# Designing an antibody Fv against GrdX

The target is the GrdX protein from Lactobacillales.

Target sequence: MQIISNNPMVKEQITQQPVIFIDGSYGDVLIEVKRLIVDDHHVLLSHPLSGSIKPNETFYKSILITTTQQSQIDMESLDLIDQALNTYEKFNRNFKTPNWPERVLEDFATIDLDLLESTLQRIRFSPEISVD

Starting Fv, numbered sequentially along each chain: VH: DVQLQESGPSLVKPSQTLSLTCSVTGDSITNGIWSWIRKFPGNRLEYMGYVFLKPLTDYNPSLKSRISITRDTSKNQYYLDLNSVTTEDTATYYCANMARGYWGQGTLVTVSA VL: DIVLTQSPATLSVTPGNSVSLSCRASQSVLTLLHWYQQKSHESPRLLIKFADRLESGIPSRFSGSGSGTDFTLSINSVETEDFGMYFCQQSIQLPYTFGGGTKLEIK

Modelled complex:
């Protein structure tokens, strides 16, 4: 498993999986993950949208993918990343990211880390669903 | 809209601390990571490090023992302190948000006795 | 540290012709490779991010390609304002590193 993230808290605190840090926007994370799915045939292990957080409200996203490559593109992963990109672009076209105070930005970064850690725990304790 | 401006002394004596300020207008320094980069004579660029929320910092290992990057969100400024400078620290210093392509104009700092 | 080797060191071109600038990384940087232009007495200007994504406001005659270790910046029909220094920069790991630069000059 490897992590693609623009969240410096994830870069600093996650030590047991490789983290590829994207110095960029949430949209940059989605685009680079799509390249890894399309060009290198990696598979999504977590959802590219953060559930109840709208993609224009947070700057931060961490996405879990396989380190192993399939022989072909995983079409479910491609569908998910394309839907996430379309949703991201729609929300960012129609709404601006709020000018959050620092504490709220820290909360979004912490929520992203917590969601990632919850996903990692689920996969580690349920090896029959691991795709490593 | 977004402007970054470096300020501080242009001349520093060896063994002293080089201290620079980056003043940011048009965006908040709480958004993303904010960096210091320097350019030596001969056009070599060196990444020095960044500051982020909480605040988190990460530094070029070659500078780790003598660098500090801090911030003051109430002034929308962030700072570079480089301790124990030598003539090899003579460079043009830039503040930047590299992901967004925002750079200050740069300030030449000369380290000389 | 990841070493970025740019070639050629100097590239002389007549305006109107096209050029390609090379950047090679000492290990894979995936697509986390960015291109900057710097003219005399100016700050670096971001041209291309993530190997091939043109930054807003940059003319379409600039393009980037590559992944892994080998990257190319192309300028189609060079204009007189394009002369100056060009640097590649990787962001896959700290310290971020820059190439030594390519000087683009009038032939």

Every structure and outcome here is a computed prediction, and none comes from a measurement.

## Step 1

Heavy-chain A99K joins light-chain L30Y+T31D+Y96N. Originally, A99 and Y96 rest against target D23, with Y96 also hydrogen-bonding to it, while L30 contacts target I20 and T31 hydrogen-bonds to target E32. The predicted effect is strongly negative, and no reliable pose emerges. An aspartate facing E32 could be repelled, but the mutations cannot be judged separately.

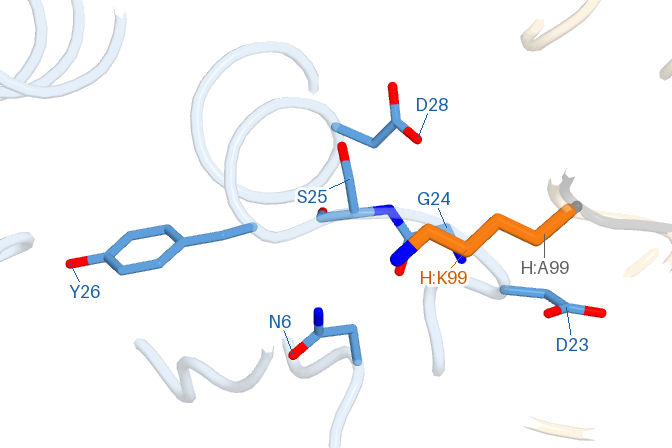
Heavy-chain A99K overlaid on the baseline pose near target D23, G24 and D28, with the old side chain gray, the new one orange and target residues blue. Each close-up shows one of several predicted models, with close polar atoms joined by dashes; some don't hold up in repeat predictions, and the text doesn't count them.

## Step 2

Light-chain F50I replaces a ring lying against target I22, D28 and E32, at a position whose backbone hydrogen-bonds to target R35. The predicted effect is sharply negative. The complex cannot be modelled with confidence, perhaps because a branched side chain covers this patch less well than a flat ring.

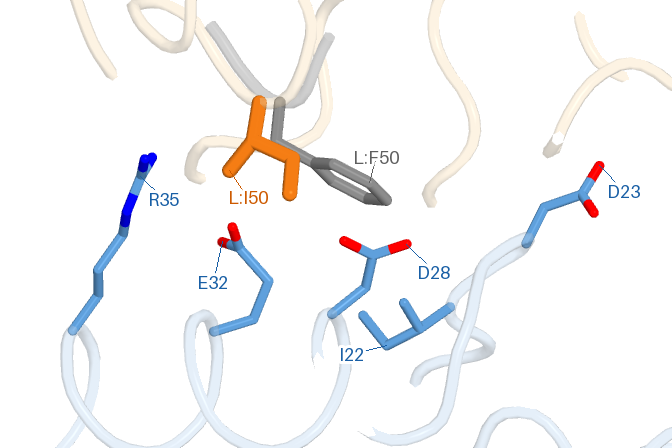
Light-chain F50I overlaid on the baseline pose, with target I22, D28, E32 and R35.

## Step 3

Heavy-chain I33Y puts an aromatic ring where isoleucine contacts target D23. This has a large negative predicted effect and leaves the pose uncertain. Tyrosine may be too bulky here.

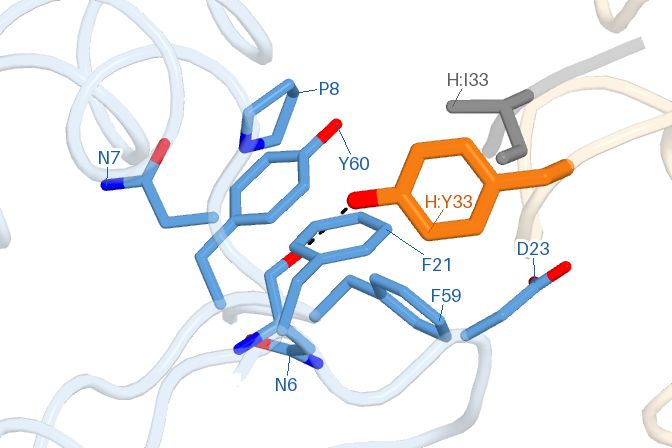
Heavy-chain I33Y beside target P8, F21 and D23.

## Step 4

This step combines heavy-chain L56A+A99K with light-chain T31K+D52T. In the baseline, L56 touches target M9 and E12, A99 touches D23, T31 hydrogen-bonds to E32, and D52 forms a salt bridge with R35. The predicted effect is heavily negative, with no dependable pose. A99K is shared with step 1, but the trimmed leucine or the removed acid could matter just as much.

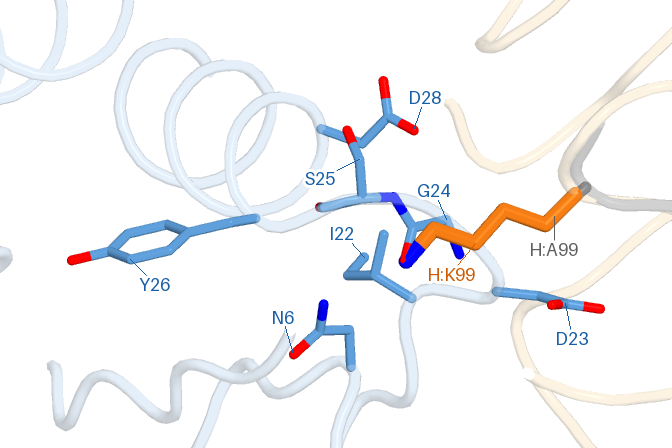
Heavy-chain A99K overlaid on the baseline pose near target D23, G24 and D28.

## Step 5

Heavy-chain I33H offers a smaller, polar ring in place of the isoleucine against target D23. Again the predicted effect is strongly negative and the placement unresolved. Together with tyrosine, this suggests a position that prefers aliphatic side chains to polar rings.

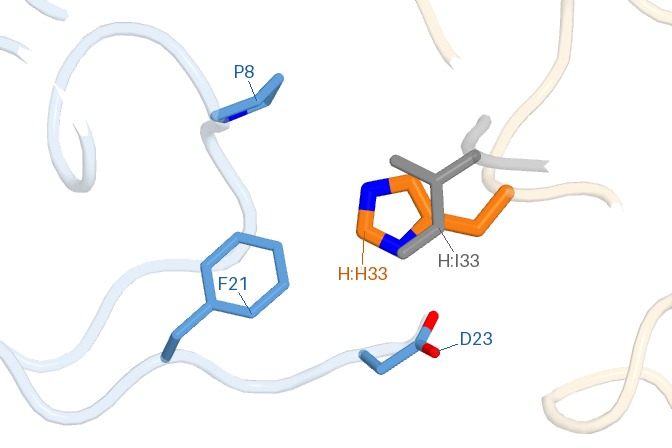
Heavy-chain I33H with target P8, F21 and D23.

## Step 6

Heavy-chain F52W enlarges the ring that sits on target P8 and Y60. The predicted effect is positive, and this variant becomes the baseline.

Tryptophan keeps those partners, reaches target M9 and A109, and hydrogen-bonds to Y60. The indole probably fills this largely nonpolar site more completely while supplying a donor that phenylalanine lacks. The gain comes even though heavy-chain K54 loses its backbone hydrogen bond to target E106 and light-chain Y96 lets go of target D23.

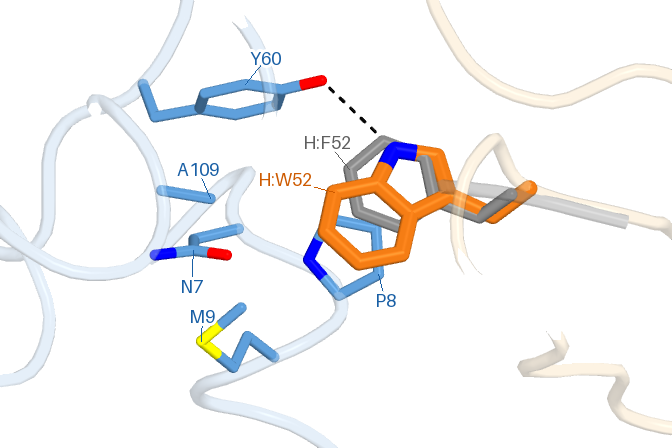
Heavy-chain F52W among target P8, M9, Y60 and A109.

## Step 7

Light-chain L32R introduces a charge where leucine meets target I22. The predicted effect is severely negative, and no trustworthy pose is found. Although target E32 is nearby, a long, charged side chain probably fits this hydrophobic contact poorly.

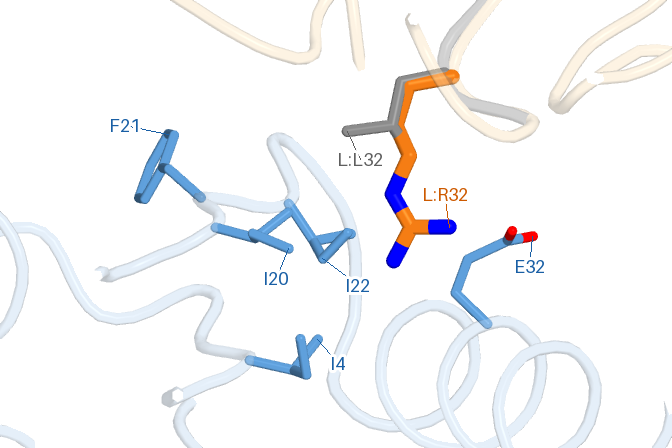
Light-chain L32R overlaid on the baseline pose near target I20, I22 and E32.

## Step 8

Heavy-chain K54L replaces a lysine that lies along target E106 and forms a salt bridge with it. The predicted effect is negative.

Leucine still touches E106 and adds target M9, but cannot pair with a charge. Elsewhere, heavy-chain I33 shifts from target D23 to F21, and light-chain T31 and Y96 gain hydrogen bonds to target R35 and D23, respectively. The lost salt bridge seems to outweigh these additions.

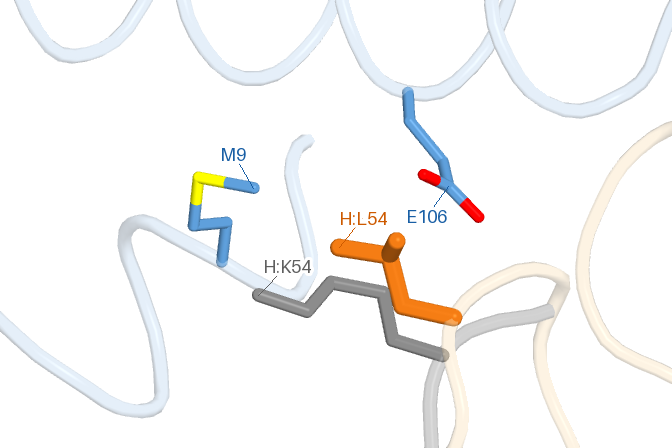
Heavy-chain K54L next to target M9 and E106.

## Step 9

Light-chain L32Y swaps the leucine on target I22 for an aromatic residue. The result is a large negative predicted effect.

Tyrosine itself looks well placed, touching target I20, I22 and E32 and hydrogen-bonding to E32, and heavy-chain T73 gains a hydrogen bond to target E102. Its light-chain neighbors suffer, however: L30 loses I20, F50 loses E32, and R53 loses its salt bridge to E32. The larger side chain apparently takes its contacts at their expense.

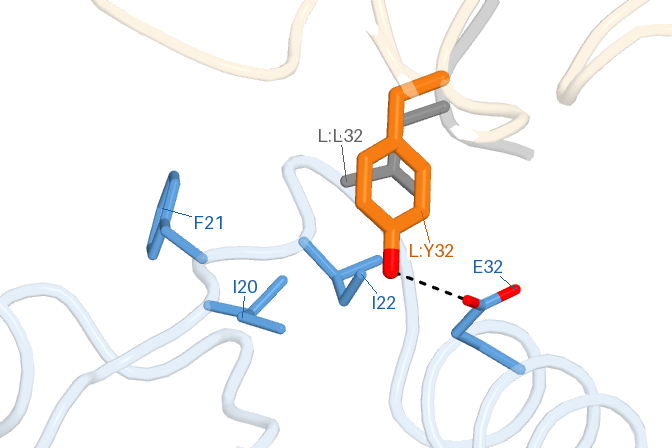
Light-chain L32Y with target I20, I22 and E32.

## Step 10

Heavy-chain L56Y+A99G is paired with light-chain F50W+A51G. L56 currently contacts target P8 and E12, A99 contacts D23, F50 covers I22, D28 and E32, and A51 only grazes R35. Together they have a negative predicted effect.

Heavy-chain Y56 touches target M9 and E12 and hydrogen-bonds to Q13, while G99 makes a backbone hydrogen bond to D23. Light-chain W50 lies on target I22, G24 and D28, giving up E32 and the backbone bond to R35, and G51 has no stable partner. Heavy-chain K54 also stops packing against target E106. These losses may outweigh the new contacts, though no single mutation can be blamed.

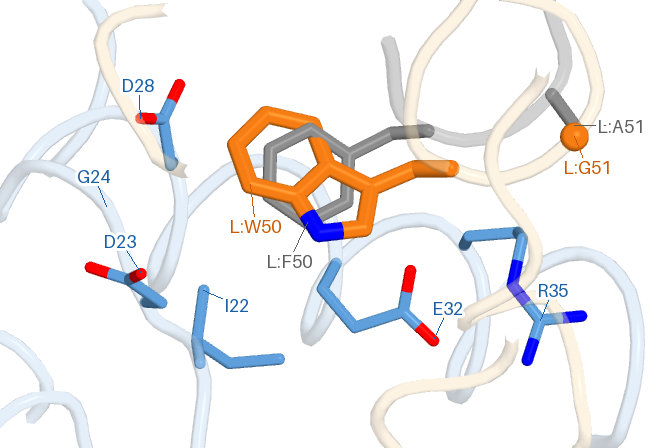
Light-chain F50W+A51G near target I22, G24, D28, E32 and R35.

## Step 11

Light-chain F50I returns, now alongside heavy-chain W52, again removing the ring from target I22, D28 and E32. Its predicted effect remains strongly negative.

This time there is a pose to inspect. Isoleucine keeps D28 and the backbone bond to target R35 but loses I22 and E32, and light-chain R53 loses its salt bridge to E32. The ring likely both spans this patch and helps organize the charges around it.

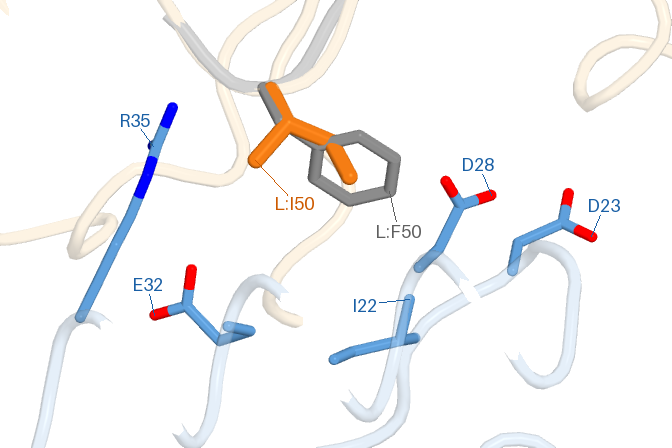
Light-chain F50I beside target I22, D28, E32 and R35.

## Step 12

Here heavy-chain I33L+D58Y+M98S comes with light-chain I92R. I33 contacts target D23 and D58 forms a salt bridge with target K11, while M98 and I92 have no consistent partners. The predicted effect is positive, and all four mutations enter the baseline.

Heavy-chain L33 now packs against target F21, a natural hydrophobic match, whereas Y58 gives up the salt bridge and finds no lasting contact. Heavy-chain S98 brushes target D23, and light-chain R92 brushes V19 and I20. Light-chain Y96 recovers its packing and hydrogen bond with D23, and heavy-chain K54 gains a backbone hydrogen bond to target E102. Better seating around F21 and D23 is a plausible explanation, but the credit belongs to the set.

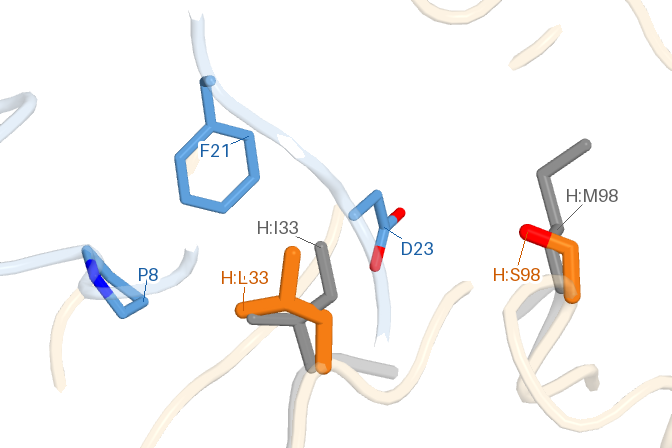
Heavy-chain I33L+M98S with target P8, F21 and D23.

## Step 13

Heavy-chain W52F takes the indole away from target P8, M9, Y60 and A109. The predicted effect is steeply negative, and the pose becomes unreliable. Since the starting design holds a pose with phenylalanine, the current baseline may depend more heavily on tryptophan's reach and its hydrogen bond to Y60.

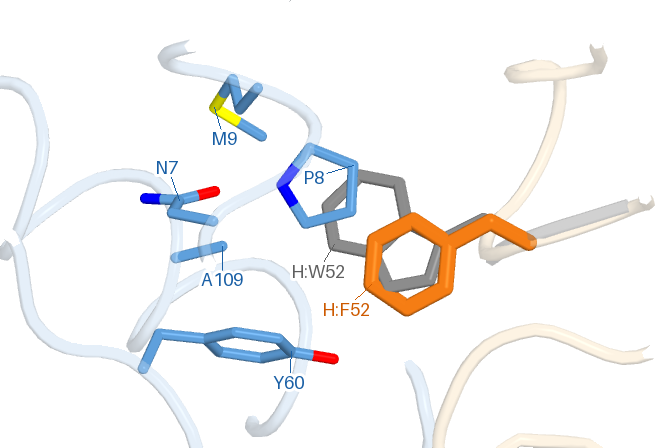
Heavy-chain W52F overlaid on the baseline pose among target P8, M9, Y60 and A109.

## Step 14

Heavy-chain L33I+L53F accompanies light-chain L32I+S91W. L33 contacts target F21, L53 lies against E102, L105 and E106, L32 contacts I22, and S91 just reaches F21. The combination has a strongly negative predicted effect, with no convincing placement. The added rings might crowd the interface, though either isoleucine could also contribute.

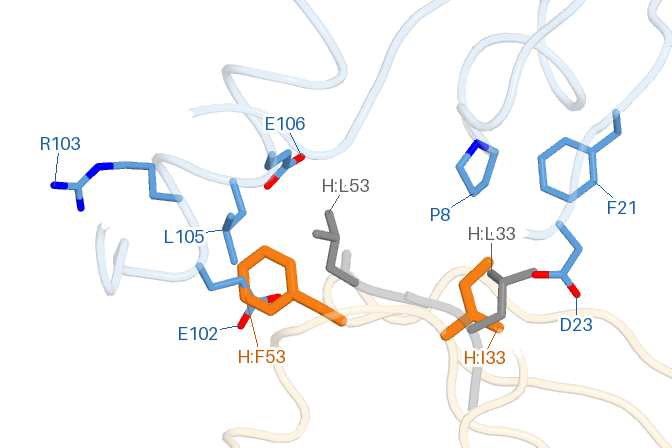
Heavy-chain L53F+L33I overlaid on the baseline pose near target F21, E102, L105 and E106.

## Step 15

Heavy-chain L53F is now combined with light-chain L30I+F50Y+S91F. The existing L53 touches target E102, L105 and E106, L30 touches I20, F50 spans I22, D28 and E32, and S91 skims F21. Once more the predicted effect is very negative and the pose undetermined. L53F and an aromatic at light-chain 91 recur from step 14, making both suspect without isolating either.

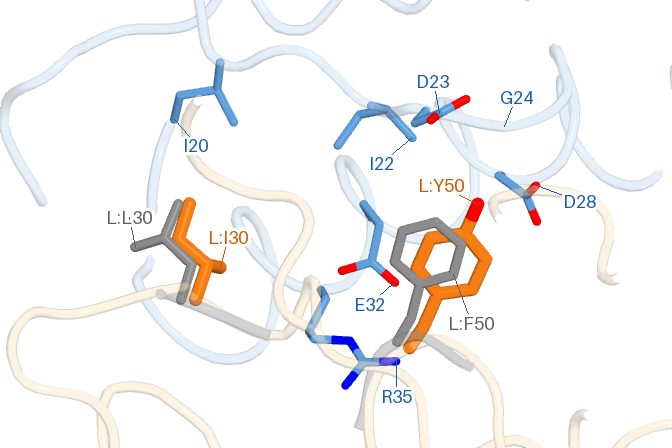
Light-chain F50Y+L30I overlaid on the baseline pose near target I20, I22, D28 and E32.

## Step 16

The mutations are heavy-chain K54G+R100E and light-chain L30G+R92I. K54 engages target E102 and E106, and L30 rests on I20, while R100 lightly touches F59 and R92 lightly touches V19 and I20. A large negative effect is predicted, and the model cannot settle on a pose. Losing side chains to glycine and shedding positive charge against an acidic surface could both be responsible.

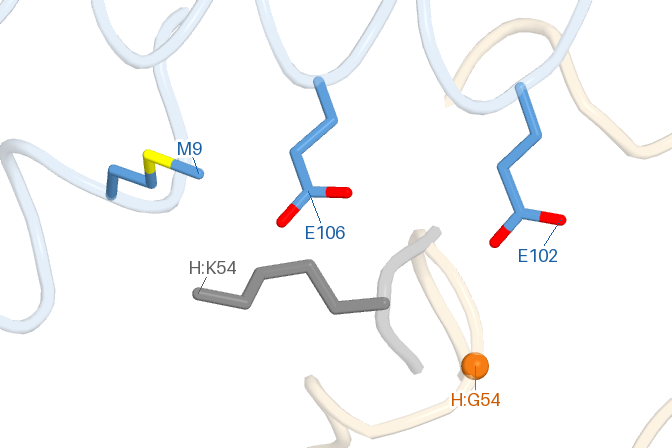
Heavy-chain K54G with target M9, E102 and E106.

## Step 17

Light-chain L94D places an acid where leucine makes only glancing contact with target K11. The predicted effect is essentially neutral, so the baseline stands.

Aspartate forms a salt bridge with K11, and heavy-chain Y50 gains a hydrogen bond to the same lysine, but heavy-chain K54 loses its backbone bond to target E102. These changes may cancel, or pairing with K11 may simply be worth little.

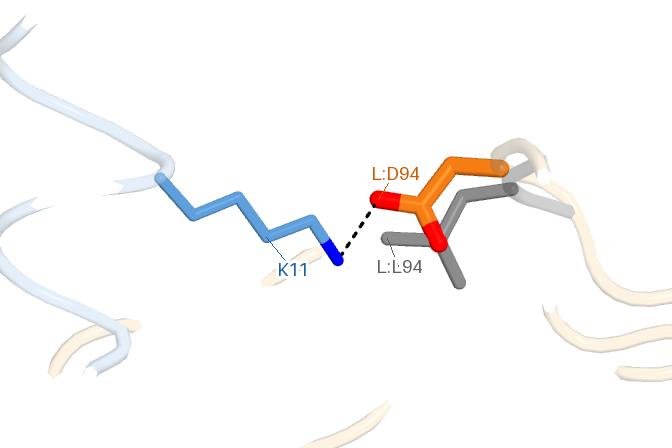
Light-chain L94D facing target K11.

## The best design and what GrdX favors

The best design is the step 12 baseline, carrying heavy-chain I33L+F52W+D58Y+M98S and light-chain I92R. Its modelled interface is confident, and it is predicted to be far better than the start.

Final sequence: VH: DVQLQESGPSLVKPSQTLSLTCSVTGDSITNGLWSWIRKFPGNRLEYMGYVWLKPLTYYNPSLKSRISITRDTSKNQYYLDLNSVTTEDTATYYCANSARGYWGQGTLVTVSA VL: DIVLTQSPATLSVTPGNSVSLSCRASQSVLTLLHWYQQKSHESPRLLIKFADRLESGIPSRFSGSGSGTDFTLSINSVETEDFGMYFCQQSRQLPYTFGGGTKLEIK

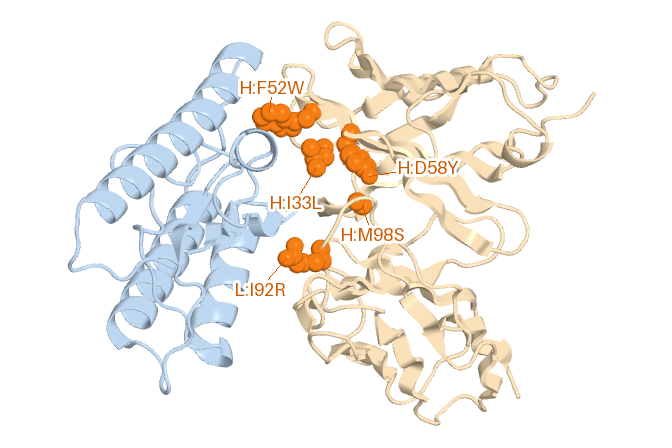
The final complex, with the target pale blue, the binder pale orange and side chains that differ from the start as orange spheres.

On the heavy chain, the predictions most clearly favor tryptophan at 52, filling the site formed by target P8, M9, Y60 and A109. They prefer an aliphatic residue at 33, near target F21, and lysine at 54, paired with target E106. Heavy-chain L53 and R71 also engage that acidic helix in the best design, though neither is tested alone.

On the light chain, they favor phenylalanine at 50 and leucine at 32, both against target I22. Around these, the best design keeps light-chain K49, D52 and R53 paired with target D28, R35 and E32, and Y96 hydrogen-bonded to target D23. A salt bridge to target K11 appears optional.

The predictions argue against polar rings at heavy-chain 33, leucine at heavy-chain 54, long or bulky residues at light-chain 32, and isoleucine at light-chain 50. More broadly, they favor new contacts that leave the neighbors' packing and charge pairs in place.